# Reading an antibody interface with an RNA polymerase alpha domain protein

The target is a DNA-directed RNA polymerase subunit alpha C-terminal domain-containing protein from Streptosporangium.

Target sequence: MTPSDSPSDTNYARVPIEELGLTVRAYAPLKRAGINTYGELIAHSEQDLLAIDRNSPRYVEEVKRQLAAIGLSLQQPPAPPH

Starting antibody Fv: VH: EVQLVQSGAEVKKPGESLRISCKGSGYDFAYYYIEWVRQMPGKGLEWMGDIYPNLSLITYSPSFQGHVTISADKSISTAYLQWSSLKASDTAMYYCARRDHFGGLPFDYWGQGTLVTVSS VL: DIVMTQTPLSLPVTPGEPASISCKSSQSLYSEDDDKNYLTWYLQKPGQSPQLLIYWASNRFSGVPDRFSGSGSGTDFTLKISRVEAEDVGVYYCQNNYSDVFTFGQGTKLEIK

Modelled complex:
Amino acid sequence: MTPSDSPSDTNYARVPIEELGLTVRAYAPLKRAGINTYGELIAHSEQDLLAIDRNSPRYVEEVKRQLAAIGLSLQQPPAPPH
Amino acid sequence: EVQLVQSGAEVKKPGESLRISCKGSGYDFAYYYIEWVRQMPGKGLEWMGDIYPNLSLITYSPSFQGHVTISADKSISTAYLQWSSLKASDTAMYYCARRDHFGGLPFDYWGQGTLVTVSS
Amino acid sequence: DIVMTQTPLSLPVTPGEPASISCKSSQSLYSEDDDKNYLTWYLQKPGQSPQLLIYWASNRFSGVPDRFSGSGSGTDFTLKISRVEAEDVGVYYCQNNYSDVFTFGQGTKLEIK
Repeated sequence: MTPSDSPSDTNYARVPIEELGLTVRAYAPLKRAGINTYGELIAHSEQDLLAIDRNSPRYVEEVKRQLAAIGLSLQQPPAPPH
Repeated sequence: EVQLVQSGAEVKKPGESLRISCKGSGYDFAYYYIEWVRQMPGKGLEWMGDIYPNLSLITYSPSFQGHVTISADKSISTAYLQWSSLKASDTAMYYCARRDHFGGLPFDYWGQGTLVTVSS
Repeated sequence: DIVMTQTPLSLPVTPGEPASISCKSSQSLYSEDDDKNYLTWYLQKPGQSPQLLIYWASNRFSGVPDRFSGSGSGTDFTLKISRVEAEDVGVYYCQNNYSDVFTFGQGTKLEIK
């Protein structure tokens, strides 16, 4: 069994998002956007997640907390054009 | 500076197809919504739908669902509004506008508009 | 869909005098998550694209003169112009930015009499 929170372990990329322990409030927007695995989730920036559910930014904070608890993080946004 | 530049005016007949464009510059195009707004001659503003280009997240107004197609090509910073078969009632000014992805934020920059005239 | 109702629909004003436009929504536009009212005001001057004036009910957009002010909460909102100038002529729209369907009010045509 490989540790699921290793940054270099390709197996965590396939771990279903259901295993992150999210509330329905956070889980539902991610599933609507087709984000089904840890690998897909961490390929998104905070801006991307805010775009999915623009009226409920608190779900993004929950996602960030749960990822941080297992040593993962969202993708950093690209630098501004200027 | 942020700019949205739309394609030129169109004169079409009923039944013809059309795609109009909105090109954004001066910002990171993929990370802002592009909104489409119709204004029929002498009438108010009507929201048609939008796209978040980075994820291809598309939402349609119920009034426009199935009547138009919204798309984008983020590699050229361009959004599109498309009809497969125009009707005379599609005669209107069409605006694109930018909206930041955060909730409640406004349409802060607008294109110049594309006048579409559909007549037999 | 959230229905946005503006009054009046036509507003003749003498230059230098104040103007006030009401916008009412069929549902609350208040967001508990960030304590903001998701209400926007635009001006469309004759022959031009709409331009942003006020967002979150009361925040002036960059470059908007301070004679424009917005107020209100929940379902009742007001745009005020403290002293109308000739360049303020046009149609004013409120917009719901709360729901996934961004509905506009009917517009208020401000004219110089």

All structures and binding outcomes here are computed predictions, so experiments could show something different.

## Around the antibody's binding loops

Bearing L:D33T, the binder is predicted to bind less strongly than the starting design. (H: and L: mark the heavy and light chains, target residues have no prefix, and each chain is numbered sequentially.) The change removes a negative charge from CDR-L1, but neither version has a reliable placement on the target, so contacts cannot explain the loss. The start remains the working design.

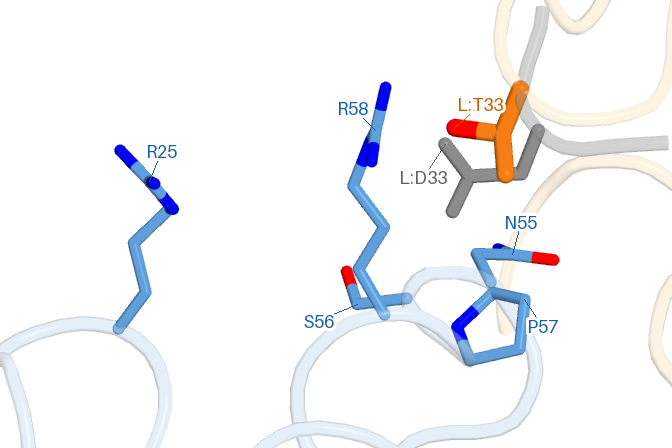
L:D33T with target R25, N55, S56, P57 and R58, showing the old side chain in gray, the new one in orange and target residues in blue. Throughout, dashed lines are the polar contacts of just the one model drawn; a bond that most other predictions lack is treated as absent in the text.

Against the target, the H:L55F + H:R99E + L:D100S variant is expected to perform worse than the working design. It enlarges a CDR-H2 side chain, reverses a charge in CDR-H3 and removes an acid from CDR-L3. The binding geometry is still uncertain, and no one change can be blamed.

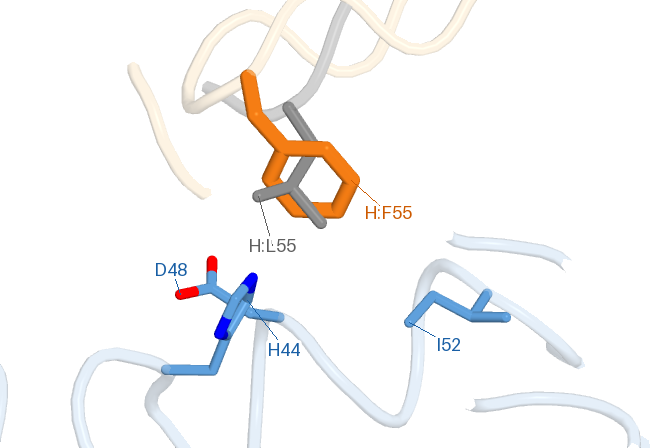
H:L55F with target H44, D48 and I52.

Should H:Y31R + H:Y33D + L:D33S be made, recognition of the target is predicted to deteriorate. Two CDR-H1 rings give way to charged groups, and CDR-L1 again loses its aspartate. Giving up aromatic surface may be costly, though there is no trustworthy pose to check that against.

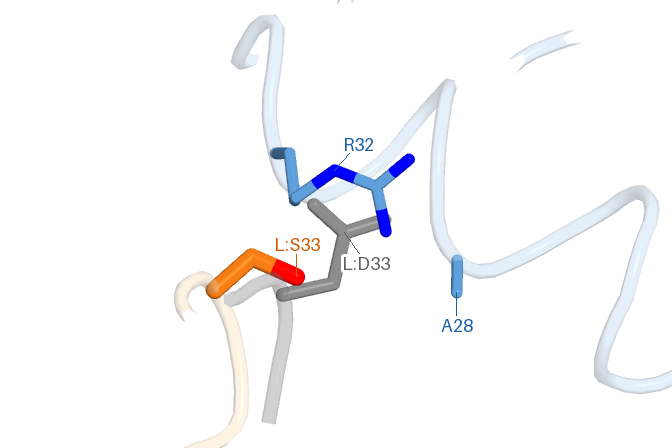
L:D33S with target A28 and R32, the old binder laid onto the new pose.

Modeling suggests that, with H:Y27I + H:D50F + L:S99L, the binder loses affinity for the target. All three changes replace side chains that can hydrogen-bond with purely hydrophobic ones. The complex remains poorly defined, which leaves the cause open.

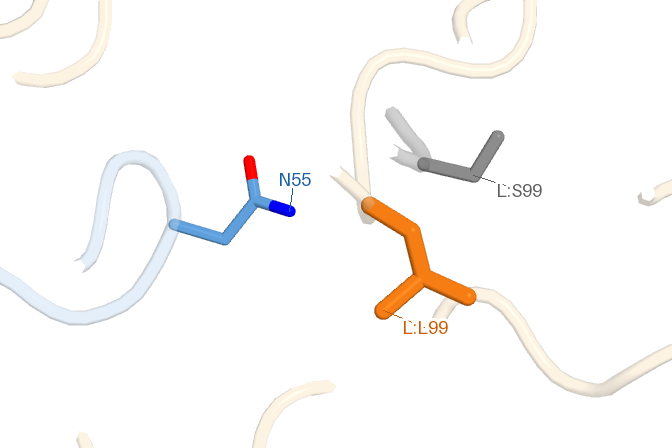
L:S99L with target N55.

## CDR-H2 and CDR-H3

With H:Y52I in place, the binder appears in the predictions to underperform the working design. This is a lone change, so CDR-H2 seems to prefer tyrosine here. Without a dependable pose, the value of the ring cannot be separated from that of its hydroxyl.

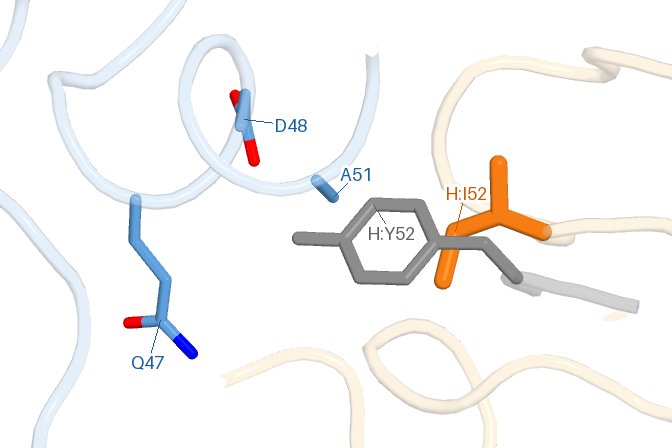
H:Y52I with target Q47, D48 and A51.

The H:F102Y variant is predicted to be a better binder than the working design. A credible pose now emerges, with H:Y102 of CDR-H3 resting against E46, Q47 and L50 on a target helix. Tyrosine plausibly suits this mixed patch, offering a ring for the leucine and a polar tip for the glutamate and glutamine. Only packing is seen at this stage, so the hydroxyl's role is an inference. H:F102Y is carried forward.

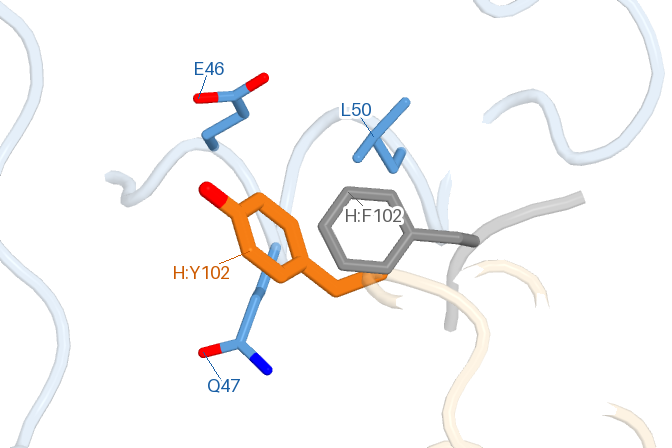
H:F102Y with target E46, Q47 and L50, the old binder laid onto the new pose.

Bearing H:Y31Q + H:Y32V + H:L55Y, the binder is predicted to bind far less strongly. In the working design, H:Y31 lies against Q47 and P78 and makes a backbone hydrogen bond to Q47. H:Y32 grazes P80 and P81, while H:L55 nestles against H44, D48 and I52. The variant no longer settles into a clear pose. Lost rings in CDR-H1, extra bulk in CDR-H2 or both could be responsible.

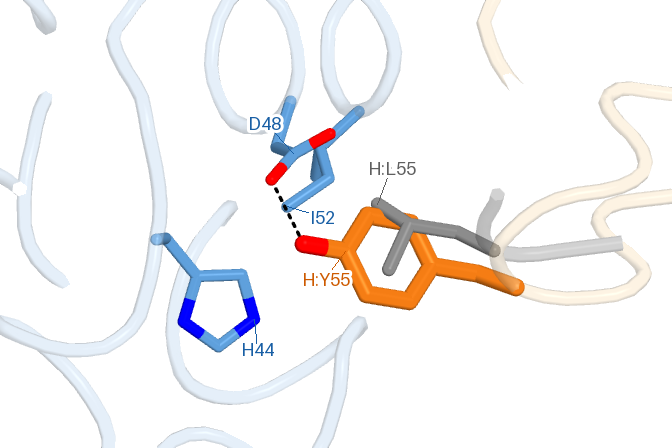
H:L55Y with target H44, D48 and I52.

Against the target, H:L55W alone is computed to perform far worse than the working design. The leucine's fit against H44, D48 and I52 gives way to an uncertain complex. The likely reading is that this spot suits a medium aliphatic side chain and cannot accommodate a broad, rigid indole. The losing variants with phenylalanine or tyrosine here agree, although they carry other changes.

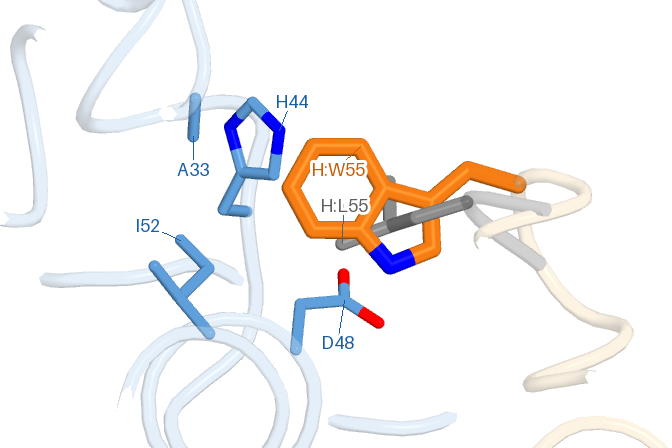
H:L55W with target A33, H44, D48 and I52.

## The start of CDR-H1

Should H:Y27H be made, recognition of the target is expected to continue about unaltered. The tyrosine has no consistent target contact, whereas the histidine leans on P81, near the end of the target's proline-rich tail. A contact this peripheral apparently adds little, and the working design keeps H:Y27.

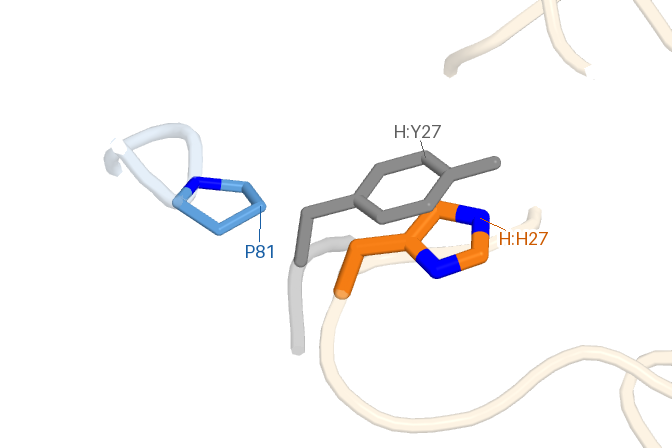
H:Y27H with target P81.

Modeling suggests that, with H:D28N, the binder gains affinity. The aspartate simply sits against P78, while the asparagine hydrogen-bonds to the P78 backbone and contacts P80. The two side chains are similar in size, but only the amide can normally donate a hydrogen bond to a backbone carbonyl. That probably explains the gain, since proline has no backbone NH to offer an aspartate. H:D28N joins the working design.

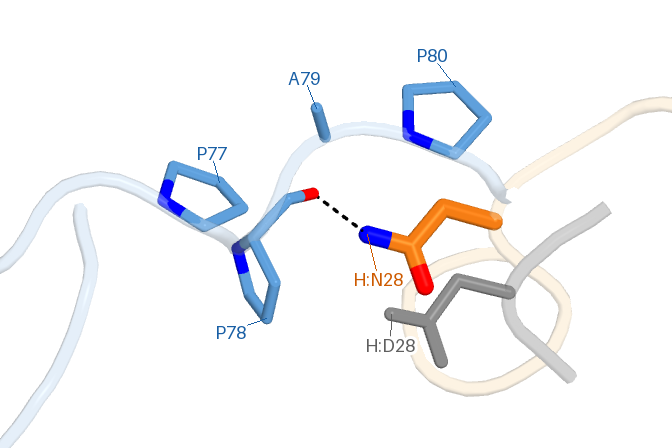
H:D28N with target P77, P78, A79 and P80.

## The light-chain loops and their heavy-chain neighbors

With L:D100N in place, the binder is predicted to underperform the working design. L:D100 lies against target R54 and forms a salt bridge with it, whereas the neutral asparagine hardly reaches it. Elsewhere, H:G103 gains a backbone-to-backbone hydrogen bond with R54, and L:D33 gains a salt bridge with R25 and a backbone hydrogen bond to R58. However, H:H101 loses its bond to the Q47 backbone, and H:Y102 stops packing against E46 and Q47. The new contacts seem not to repay these losses, and the change is set aside.

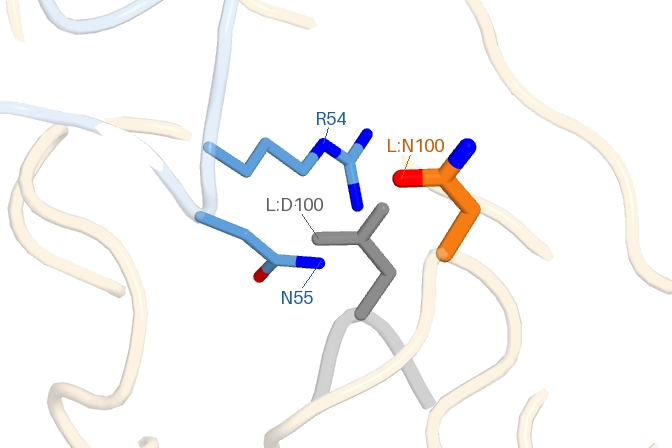
L:D100N with target R54 and N55.

The H:Y33F + H:Y102R + L:E32D variant is modeled as a worse binder than the working design. H:F33 still contacts A51 and adds R54, but lacks the tyrosine's hydrogen bond to the A51 backbone. H:R102 only brushes L50 and R54, where tyrosine covers E46, Q47 and L50. H:H101 also loses its Q47 hydrogen bond and its A51 contact. On the light chain, L:D32 makes a backbone hydrogen bond to R58 where the glutamate has no steady partner, and L:D33 pairs with R25. A looser hold on the helix may again be the cost, though the three changes cannot be separated.

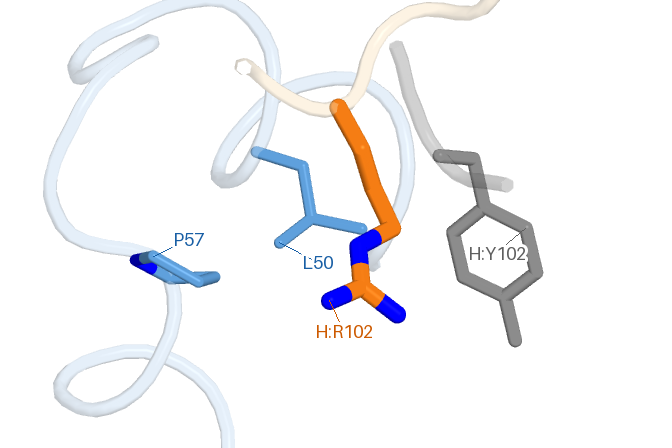
H:Y102R with target L50 and P57, the old binder laid onto the new pose.

Bearing L:D34E, the binder is predicted to bind with essentially unchanged strength. The aspartate makes no lasting contact, and the longer glutamate just skims P57. Keeping the same charge at the rim apparently matters little, so L:D34 stays.

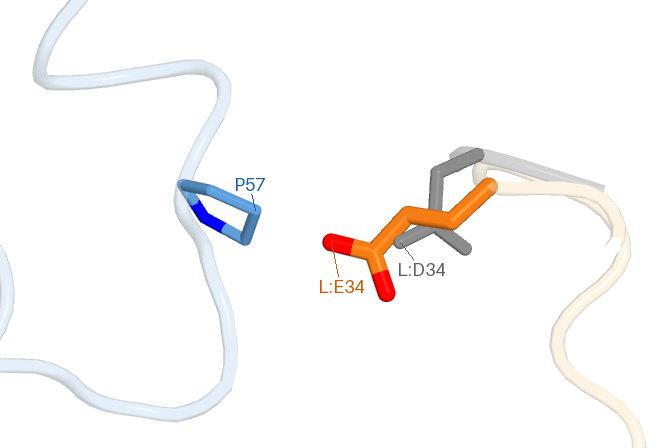
L:D34E with target P57.

## The heavy-chain loops along the target helix

Against the target, H:Y31R + H:Y52A + H:L55N is predicted to perform far worse than the working design. Before the changes, H:Y31 rests on P77 and P78, and H:L55 on H44, D48 and I52. H:Y52 covers D48 and A51 and hydrogen-bonds to both the side chain and backbone of D48. Afterward, no reliable pose remains. Alanine cannot replace those bonds, and arginine and asparagine make two packing positions more polar, so any of the three could contribute.

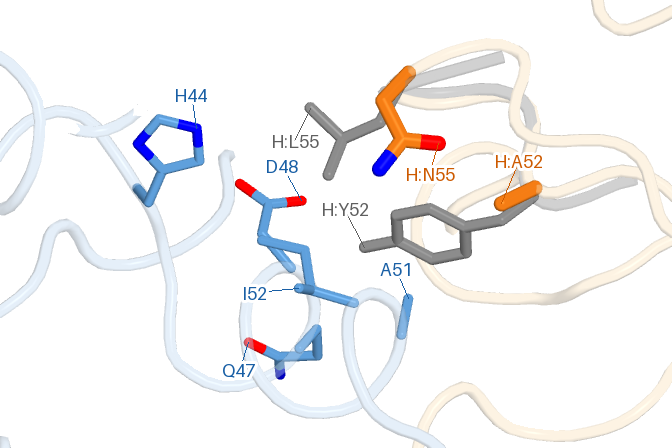
H:L55N and H:Y52A with target H44, Q47, D48, A51 and I52, the variant laid onto the earlier design's pose.

Should H:H101V + H:G104N + L:D100N be made, recognition is predicted to improve. H:H101 hydrogen-bonds to the Q47 backbone and touches L50 and A51. Valine gives up that bond and packs against Q47 and L50, while neighboring H:Y102 gains a hydrogen bond to Q47. H:N104 lightly touches R54, where the glycine has no steady contact. L:N100 trades the salt bridge for hydrogen bonds to R54 and N55 and stays packed against R54.

Since L:D100N alone is unfavorable, its effect may depend on the reshaped CDR-H3, or the heavy-chain changes may outweigh its cost. No single change earns the credit, and all three are carried forward.

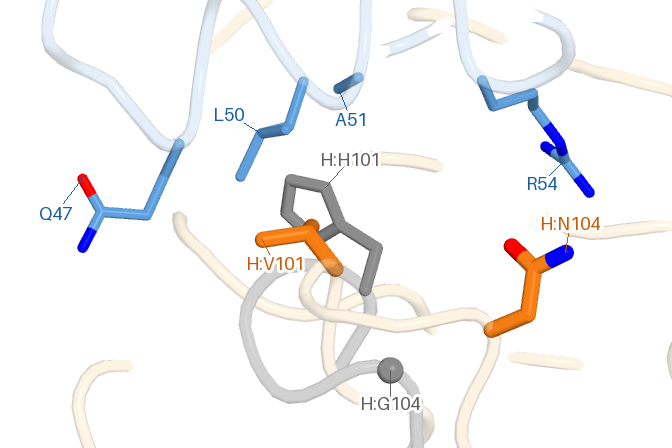
H:H101V and H:G104N with target Q47, L50, A51 and R54.

Modeling suggests that, with H:Y102P, the binder loses affinity. The tyrosine now hydrogen-bonds to E46 and Q47 and packs against both, as well as L50. Proline keeps only L50, and a new contact between H:V101 and A51 does not appear to compensate. Proline lacks both reach and a hydroxyl, and it may also constrain the loop. H:Y102 stays.

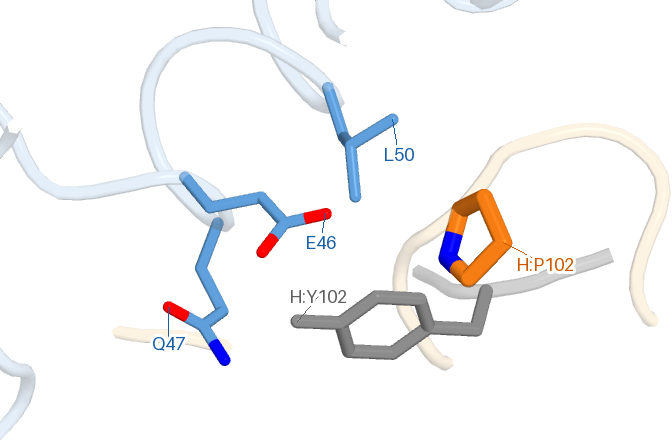
H:Y102P with target E46, Q47 and L50.

## The whole interface

The best design is the start plus H:D28N + H:H101V + H:F102Y + H:G104N + L:D100N. It is predicted to bind far better than the starting Fv, with moderate confidence in the modeled interface.

Final sequence: VH: EVQLVQSGAEVKKPGESLRISCKGSGYNFAYYYIEWVRQMPGKGLEWMGDIYPNLSLITYSPSFQGHVTISADKSISTAYLQWSSLKASDTAMYYCARRDVYGNLPFDYWGQGTLVTVSS VL: DIVMTQTPLSLPVTPGEPASISCKSSQSLYSEDDDKNYLTWYLQKPGQSPQLLIYWASNRFSGVPDRFSGSGSGTDFTLKISRVEAEDVGVYYCQNNYSNVFTFGQGTKLEIK

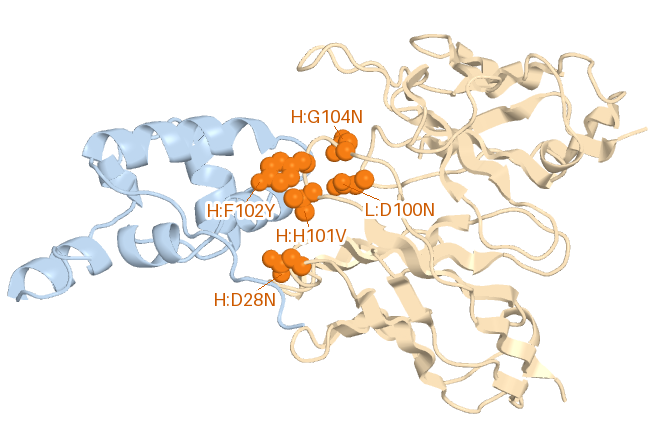
The whole final complex, with the target pale blue, the binder pale orange and side chains that differ from the start as orange spheres.

The predictions favor a binder that covers the target helix from E46 to I52 with both packing and hydrogen bonds. That means tyrosine at H:102 for E46, Q47 and L50, and tyrosine at H:52 for Q47, D48 and A51, with H:N54 also bonding to D48. Aliphatic side chains at H:55, H:57 and H:101 fill in around them, along with the ring of H:Y33. At the proline-rich tail, the models prefer a neutral hydrogen-bond donor at H:28, beside the aromatic H:Y31.

Target R54 is the other focus. It forms a salt bridge with H:D50, hydrogen-bonds with H:T59 and L:N100, and lies against H:Y33 and L:F102. H:R99 puts a like charge nearby, but its reversal is never tested alone. At the edge, the acidic L:D33 pairs with R58.

The predictions argue against bulky rings at H:55, replacing the tyrosines at H:52 or H:102, and removing the acid at L:33. They support L:D100N only together with its CDR-H3 partners, and they show no clear reward for extra rim contacts with P57 or P81.